User: What surface does this nanobody cover on its target, the Pseudomonas methylated-DNA-(protein)-cysteine S-methyltransferase DNA binding protein?

Target: MPALQPGDNAPRRDDQQARRDALYLALAQVPPGKVVTYGELAALAGLGRAARWVGRTLGQLPDGTTLPWHRVVAAGGRLSLADGSPSGVEQRARLRVEGVLSDNGRVDIRRHGWRPLEHEA

Starting nanobody: ELQLVESGGGLVQAGGSLTVSCAASGFTISHAAVGWSRQAPGKERELVAAIIGDGFIYYADTVKGRFTISRDNAKNTLYLQMNSLKPEDTAMYYCAKHRPGSDDANAYWGQGTQVTVSG

In silico complex, binder last:
Amino acid sequence: MPALQPGDNAPRRDDQQARRDALYLALAQVPPGKVVTYGELAALAGLGRAARWVGRTLGQLPDGTTLPWHRVVAAGGRLSLADGSPSGVEQRARLRVEGVLSDNGRVDIRRHGWRPLEHEA
Amino acid sequence: ELQLVESGGGLVQAGGSLTVSCAASGFTISHAAVGWSRQAPGKERELVAAIIGDGFIYYADTVKGRFTISRDNAKNTLYLQMNSLKPEDTAMYYCAKHRPGSDDANAYWGQGTQVTVSG
Repeated sequence: MPALQPGDNAPRRDDQQARRDALYLALAQVPPGKVVTYGELAALAGLGRAARWVGRTLGQLPDGTTLPWHRVVAAGGRLSLADGSPSGVEQRARLRVEGVLSDNGRVDIRRHGWRPLEHEA
Repeated sequence: ELQLVESGGGLVQAGGSLTVSCAASGFTISHAAVGWSRQAPGKERELVAAIIGDGFIYYADTVKGRFTISRDNAKNTLYLQMNSLKPEDTAMYYCAKHRPGSDDANAYWGQGTQVTVSG
């Protein structure tokens, strides 16, 4: 039975779960004090150019998740979750505790961007 | 199926106290991001308080020190204790279940309970 690779072809139902699992494994590896963009996370998960899919999929995380979704930011270190939303409030609070949130509400990706050493989750 | 049923709203005089409750079914409240939002006539809905993640608690600046959010995991119920109430606290109060890492578009909302503060 052939195994489908993330990002190779239009996914079937089993492939969609494999894509989510790959994303979750990559996300779980992002350490405290570091961030990735949605596009970078897609690439780390082997999903190609899938930033929008990553954003939608992170919005479907199960209750009680310990995955560090708060370490995923938009291009330029912007936070796309509204600061008046529960997730936006949590993200900003957690990033501030980790020492990565600037006074202007952005993350300096040059300083805090995560660049793993050839390993993928 | 997911259900959120708010109760405990009513009319109260300024300076008074009131507790609103939200009975949840279809999910386990202790593992979910849950909170209270309010909407006054002609205004946008405003997040008032939330319990998220491993017990991270948020309060809007307008209610800090006066409101206390809590949950009873055995009863699967969320509470908002409101003290030192002001007329500006008058609103429909909604309980919501929020998804991790998501904006309000994917939240489940209750029907709301009216809190009216006179004086």

Advisor: It covers two neighboring stretches of helix and loop, roughly target Leu58 to Trp69 and Leu81 to Arg94. CDR1 meets the first, CDR2 and the framework meet the second, and CDR3 spans both. All structures and outcomes here are computed, not measured. Numbering runs sequentially along each chain, with no antibody scheme.

User: What does His31Ile do in the binder's CDR1?

Advisor: It outperforms the start in silico and becomes the reference, the design that the next round builds on and is judged against. Both residues form a backbone hydrogen bond with target Gly64, but isoleucine also rests against Asp63. That added packing probably explains the gain.

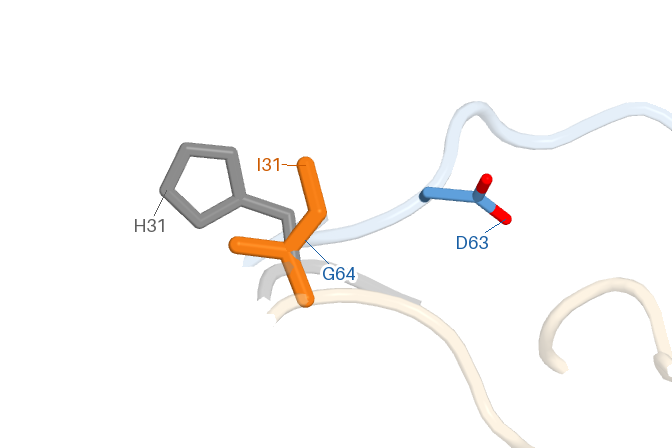
His31Ile near target Asp63 and Gly64, with the old side chain gray, the new one orange and target residues blue. Each close-up shows one of several predicted models, with close polar atoms joined by dashes; the text follows the consensus of the predictions, so the two can differ.

User: And Ile31Thr with Gly101Phe in CDR3?

Advisor: The pair underperforms the reference in silico. Threonine gives up the packing against target Asp63. Phenylalanine keeps glycine's backbone bond to target Ser87 and reaches Tyr38, Leu58 and Trp69, among others. Extra contact is no guarantee of improvement, though either substitution could be responsible.

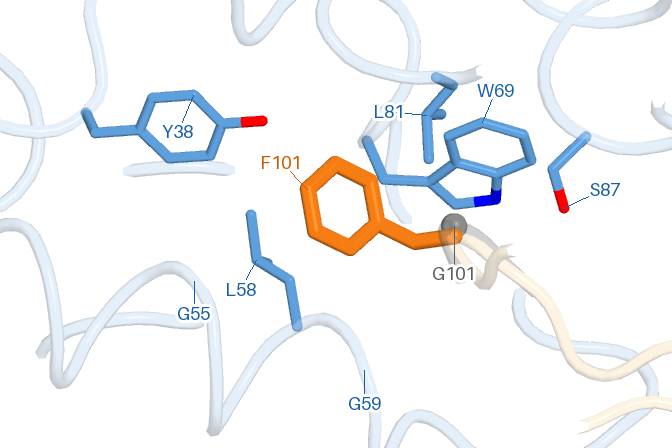
Gly101Phe among target Tyr38, Leu58, Trp69 and Ser87.

User: What about Pro100Asn, next door?

Advisor: It ties in silico, so proline stays. The ring lies against target Leu61, Pro62, Thr65 and Trp69. Asparagine keeps the Thr65 contact and hydrogen-bonds to the Pro62 backbone, which may offset the lost packing here.

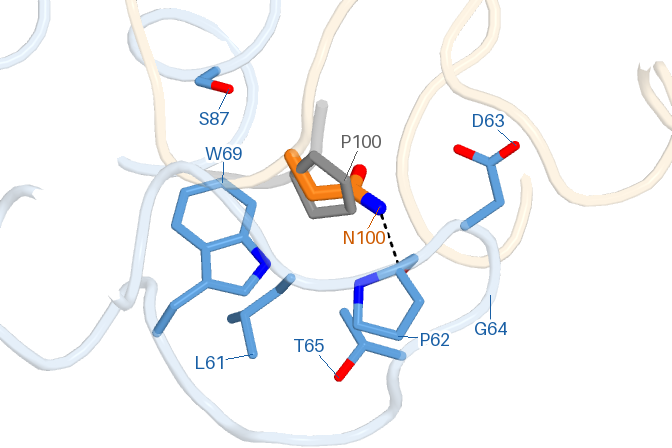
Pro100Asn beside target Leu61, Pro62, Thr65 and Trp69.

User: How do Gly53Ser, His98Gly and Gly101Phe fare together?

Advisor: They underperform in silico. Ser53 in CDR2 gains a hydrogen bond to target Arg94, and Phe101 finds hydrophobic partners. However, packing on target Pro86 fades at binder positions 52 and 98, and positions 101 and 102 lose their backbone bonds to target Ser87. Those losses may outweigh the gains.

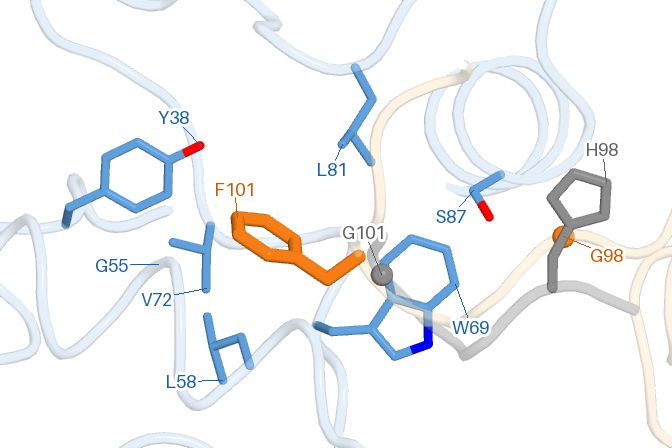
Gly101Phe and His98Gly near target Tyr38, Leu58, Trp69 and Ser87.

User: Gly101Asp with Ser102Tyr?

Advisor: In silico, this variant underperforms by a wide margin. The original small residues both bond to target Ser87 through their backbones. Larger ones may disturb that arrangement, but the variant has no reliable placement from which to read contacts.

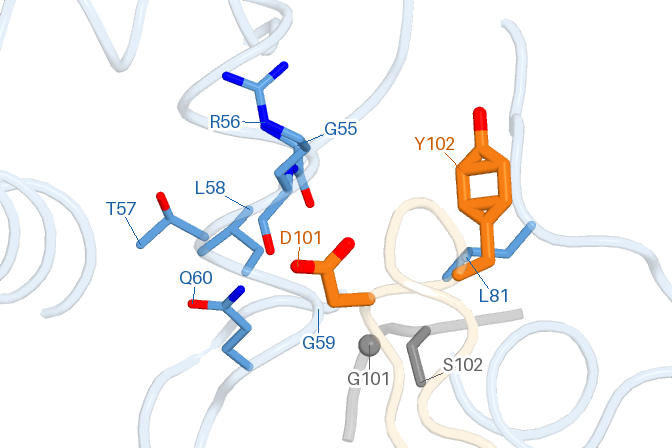
Gly101Asp and Ser102Tyr overlaid on the reference pose, near target Leu58, Gly59 and Leu81.

User: What happens with Ala33Thr in CDR1?

Advisor: It outperforms the reference in silico and is carried forward. Alanine has no consistent target contact, whereas threonine grazes target Pro86 and Glu90. It may fill a little space, though such light contact explains little.

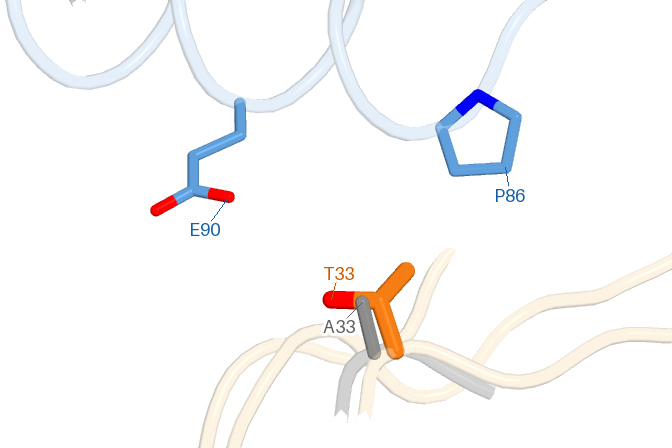
Ala33Thr beside target Pro86 and Glu90.

User: And Gly101Val alone?

Advisor: Valine underperforms heavily in silico. Glycine's backbone bonds to target Ser87, while the variant cannot be placed with confidence. The loop may need a shape or close approach that comes easily only to glycine.

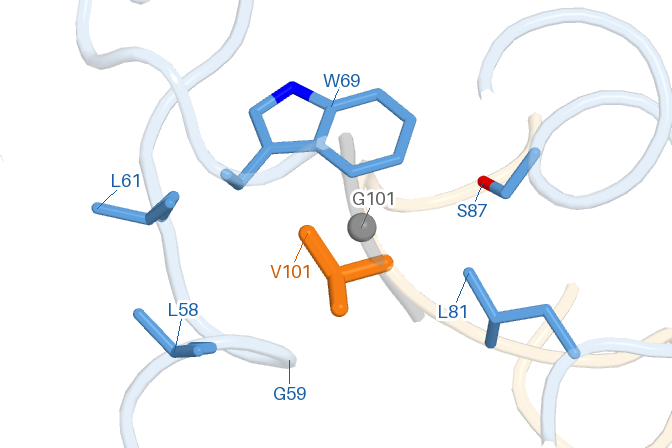
Gly101Val near target Leu58, Trp69, Leu81 and Ser87.

User: What does His98Asp do in CDR3?

Advisor: It underperforms in silico. Both side chains lie against target Pro86, so the contacts leave this unexplained. A ring may suit that nonpolar surface better than a carboxylate.

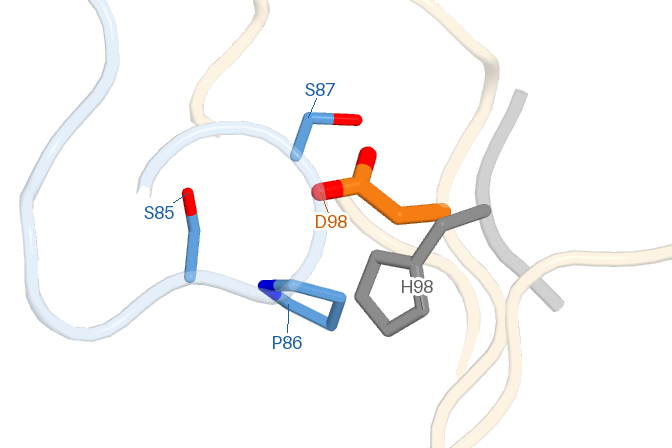
His98Asp beside target Ser85, Pro86 and Ser87.

User: How about His98Leu with Pro100Phe?

Advisor: Together they underperform severely in silico. The original residues touch both target stretches, at Pro86 and around Pro62, and no dependable pose emerges without them. A reshaped CDR3 is plausible, but neither substitution can be singled out.

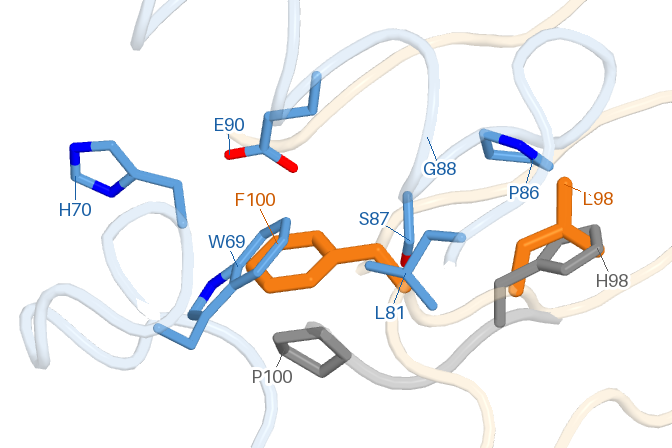
His98Leu and Pro100Phe overlaid on the reference pose, near target Trp69, Leu81 and Pro86.

User: Phe27Leu in CDR1 with Asp103Gly in CDR3?

Advisor: This pair greatly underperforms in silico. Position 27 loses a faint touch on target Asp63, and position 103 skims Leu81 either way. Such small changes don't account for the drop; the original residues might support the binder's own loops.

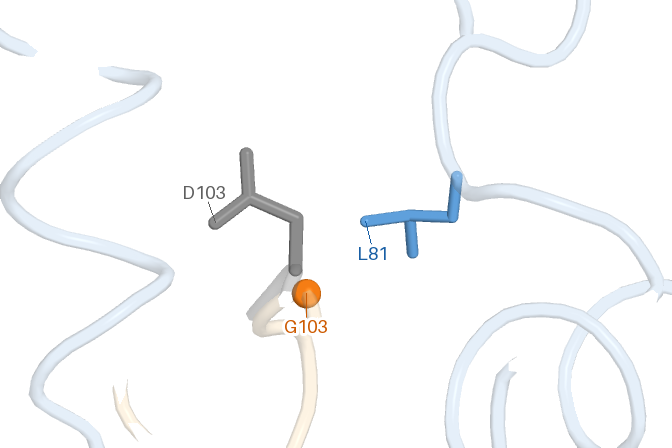
Asp103Gly near target Leu81.

User: What comes of Ile52Val in CDR2?

Advisor: It comes out about level in silico and is not kept. The shorter side chain retains target Pro86 and Glu90 but loses Val89. A new backbone bond from binder Gly53 to Glu90 may compensate.

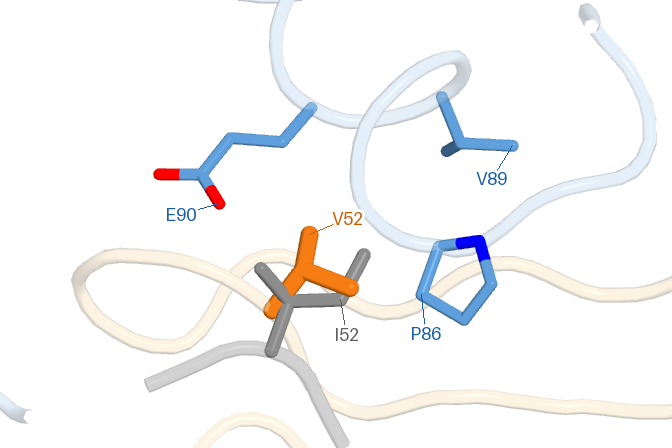
Ile52Val beside target Pro86, Val89 and Glu90.

User: And a round combining Thr33Asp, Ile52Ser and Phe56Tyr?

Advisor: The trio outperforms in silico and becomes the reference. Tyr56 settles against target Glu90 and Ala93, where phenylalanine only brushes Val89. Yet Ser52 gives up isoleucine's packing, binder Asp33 and Asp54 sit near the like-charged Glu90, and binder Arg99 loses its backbone bond to target Ser87. The contacts don't clearly explain the gain, and no single substitution earns the credit.

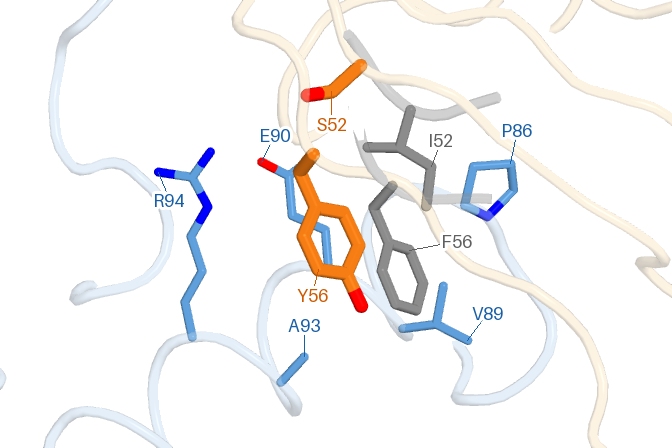
Phe56Tyr and Ile52Ser near target Val89, Glu90, Ala93 and Arg94.

User: What about Ile31Lys?

Advisor: Lysine underperforms in silico. The backbone bond to target Gly64 survives, but the packing on Asp63 goes, and no salt bridge replaces it. Fit seems to matter more here than opposite charge.

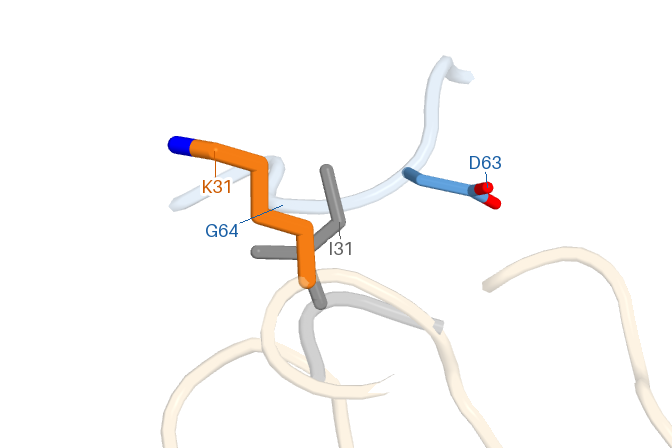
Ile31Lys beside target Asp63 and Gly64.

User: Tyr56Phe with Arg99Gly?

Advisor: This combination outperforms in silico, giving a new reference. Phenylalanine covers target Glu90 and Ala93 as tyrosine does, so the hydroxyl looks dispensable. Arg99 only skims the target, and glycine still grazes Ser87. Shedding a long, loosely engaged side chain may help, though the two effects are not separated.

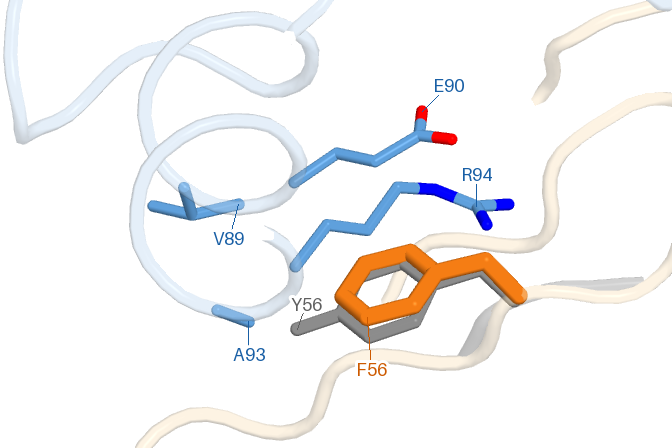
Tyr56Phe near target Val89, Glu90 and Ala93.

User: How does Phe56Tyr with His98Phe do?

Advisor: It underperforms sharply in silico. The reference's contacts with target Glu90, Ala93 and Pro86 give way to an uncertain pose. Since tyrosine is tolerated at 56 in an earlier round, suspicion falls on Phe98, without proof.

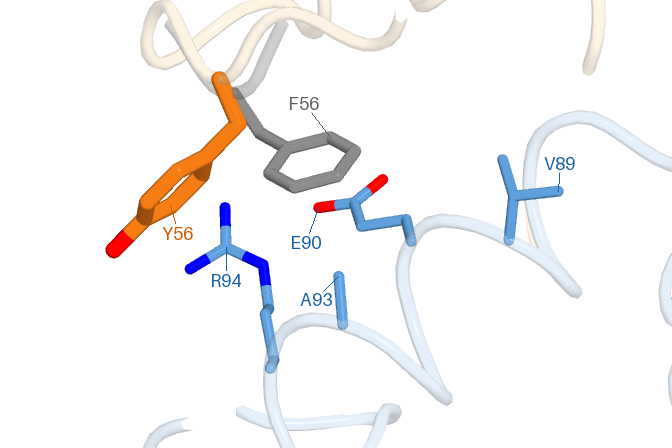
Phe56Tyr overlaid on the reference pose, near target Glu90 and Ala93.

User: And Ile31Leu with Ser102Gly?

Advisor: In silico, they underperform. Leucine still meets target Asp63 and Gly64, and glycine keeps the backbone bond to Ser87, but binder Leu47 in the framework loses target Val89. That loss or a looser CDR3 could contribute.

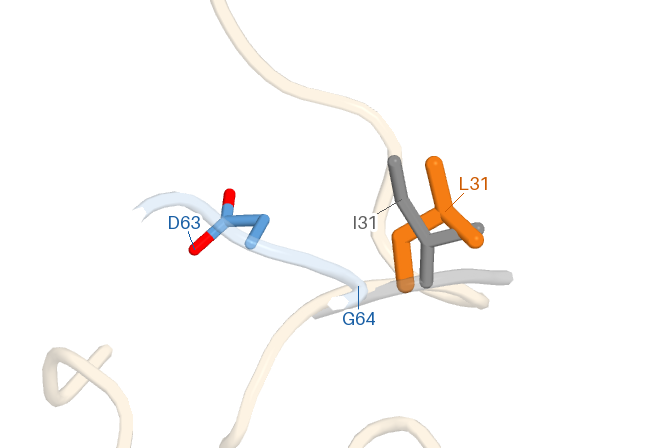
Ile31Leu beside target Asp63 and Gly64.

User: What does Pro100Asn do on this reference?

Advisor: Here it underperforms by a large margin in silico. Asparagine trades packing on target Leu61 and Pro62 for hydrogen bonds to their backbones. Given the earlier tie, context seems decisive: with glycine now at binder position 99, the loop may rely more on proline's rigidity.

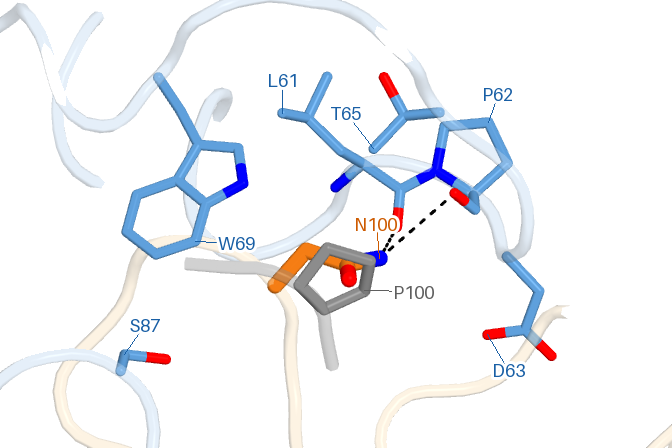
Pro100Asn near target Leu61, Pro62 and Thr65.

User: Phe56His with Ser102His?

Advisor: The pair strongly underperforms in silico. His56 swaps packing on target Glu90 and Ala93 for a hydrogen bond to Glu90, while His102 loses the backbone bond to Ser87. New contacts elsewhere, including one from binder Gly99 to Ser87, apparently fail to compensate.

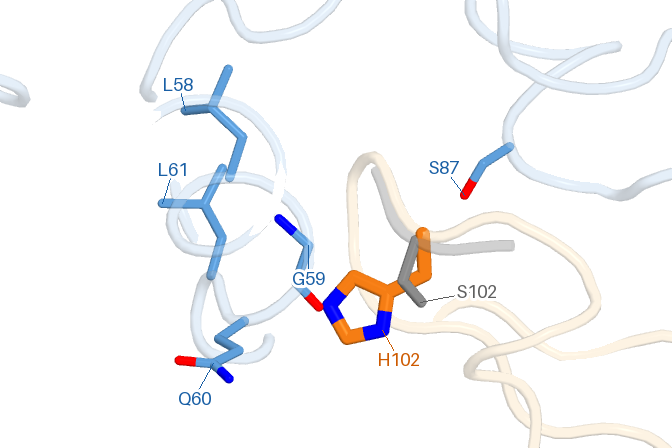
Ser102His near target Leu58, Gly59 and Ser87.

User: Which design ranks highest overall?

Advisor: The one carrying His31Ile, Ala33Asp, Ile52Ser and Arg99Gly relative to the start. It far outperforms the start in silico, with a confidently predicted interface.

Its sequence: ELQLVESGGGLVQAGGSLTVSCAASGFTISIADVGWSRQAPGKERELVAAISGDGFIYYADTVKGRFTISRDNAKNTLYLQMNSLKPEDTAMYYCAKHGPGSDDANAYWGQGTQVTVSG

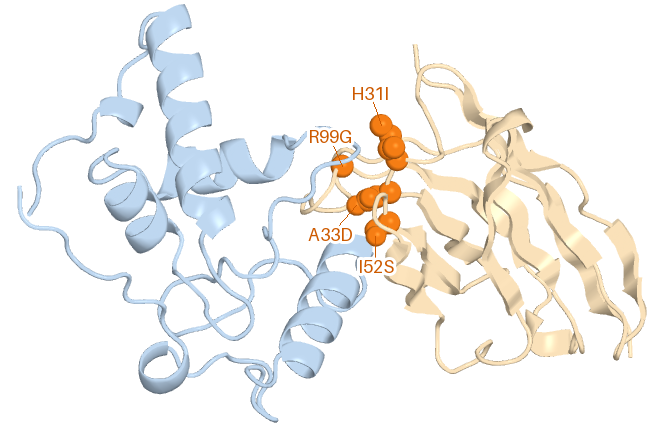
The whole final complex, target pale blue and binder pale orange, with side chains that differ from the start as orange spheres.

User: So what does this target want from a binder?

Advisor: Along the first stretch, the predictions favor hydrophobic Ile31 against target Asp63, Lys97 in a salt bridge with that same aspartate, and rigid Pro100 against target Leu61, Pro62 and Thr65. Along the second, they favor His98 on target Pro86, an aromatic ring at 56 over target Glu90 and Ala93, and small Gly101 and Ser102, whose backbones bond to target Ser87. Binder Leu47 and Tyr58 cover target Val89, and binder Asp54 pairs with target Arg94, though these three, like Lys97, are never varied.

The predictions disfavor lysine at 31, aspartate at 98, and asparagine at 100 in the final design. Every variant replacing His98 or Gly101 also ranks lower, often alongside other substitutions, so preserving CDR3's shape looks more valuable than adding bulk to it.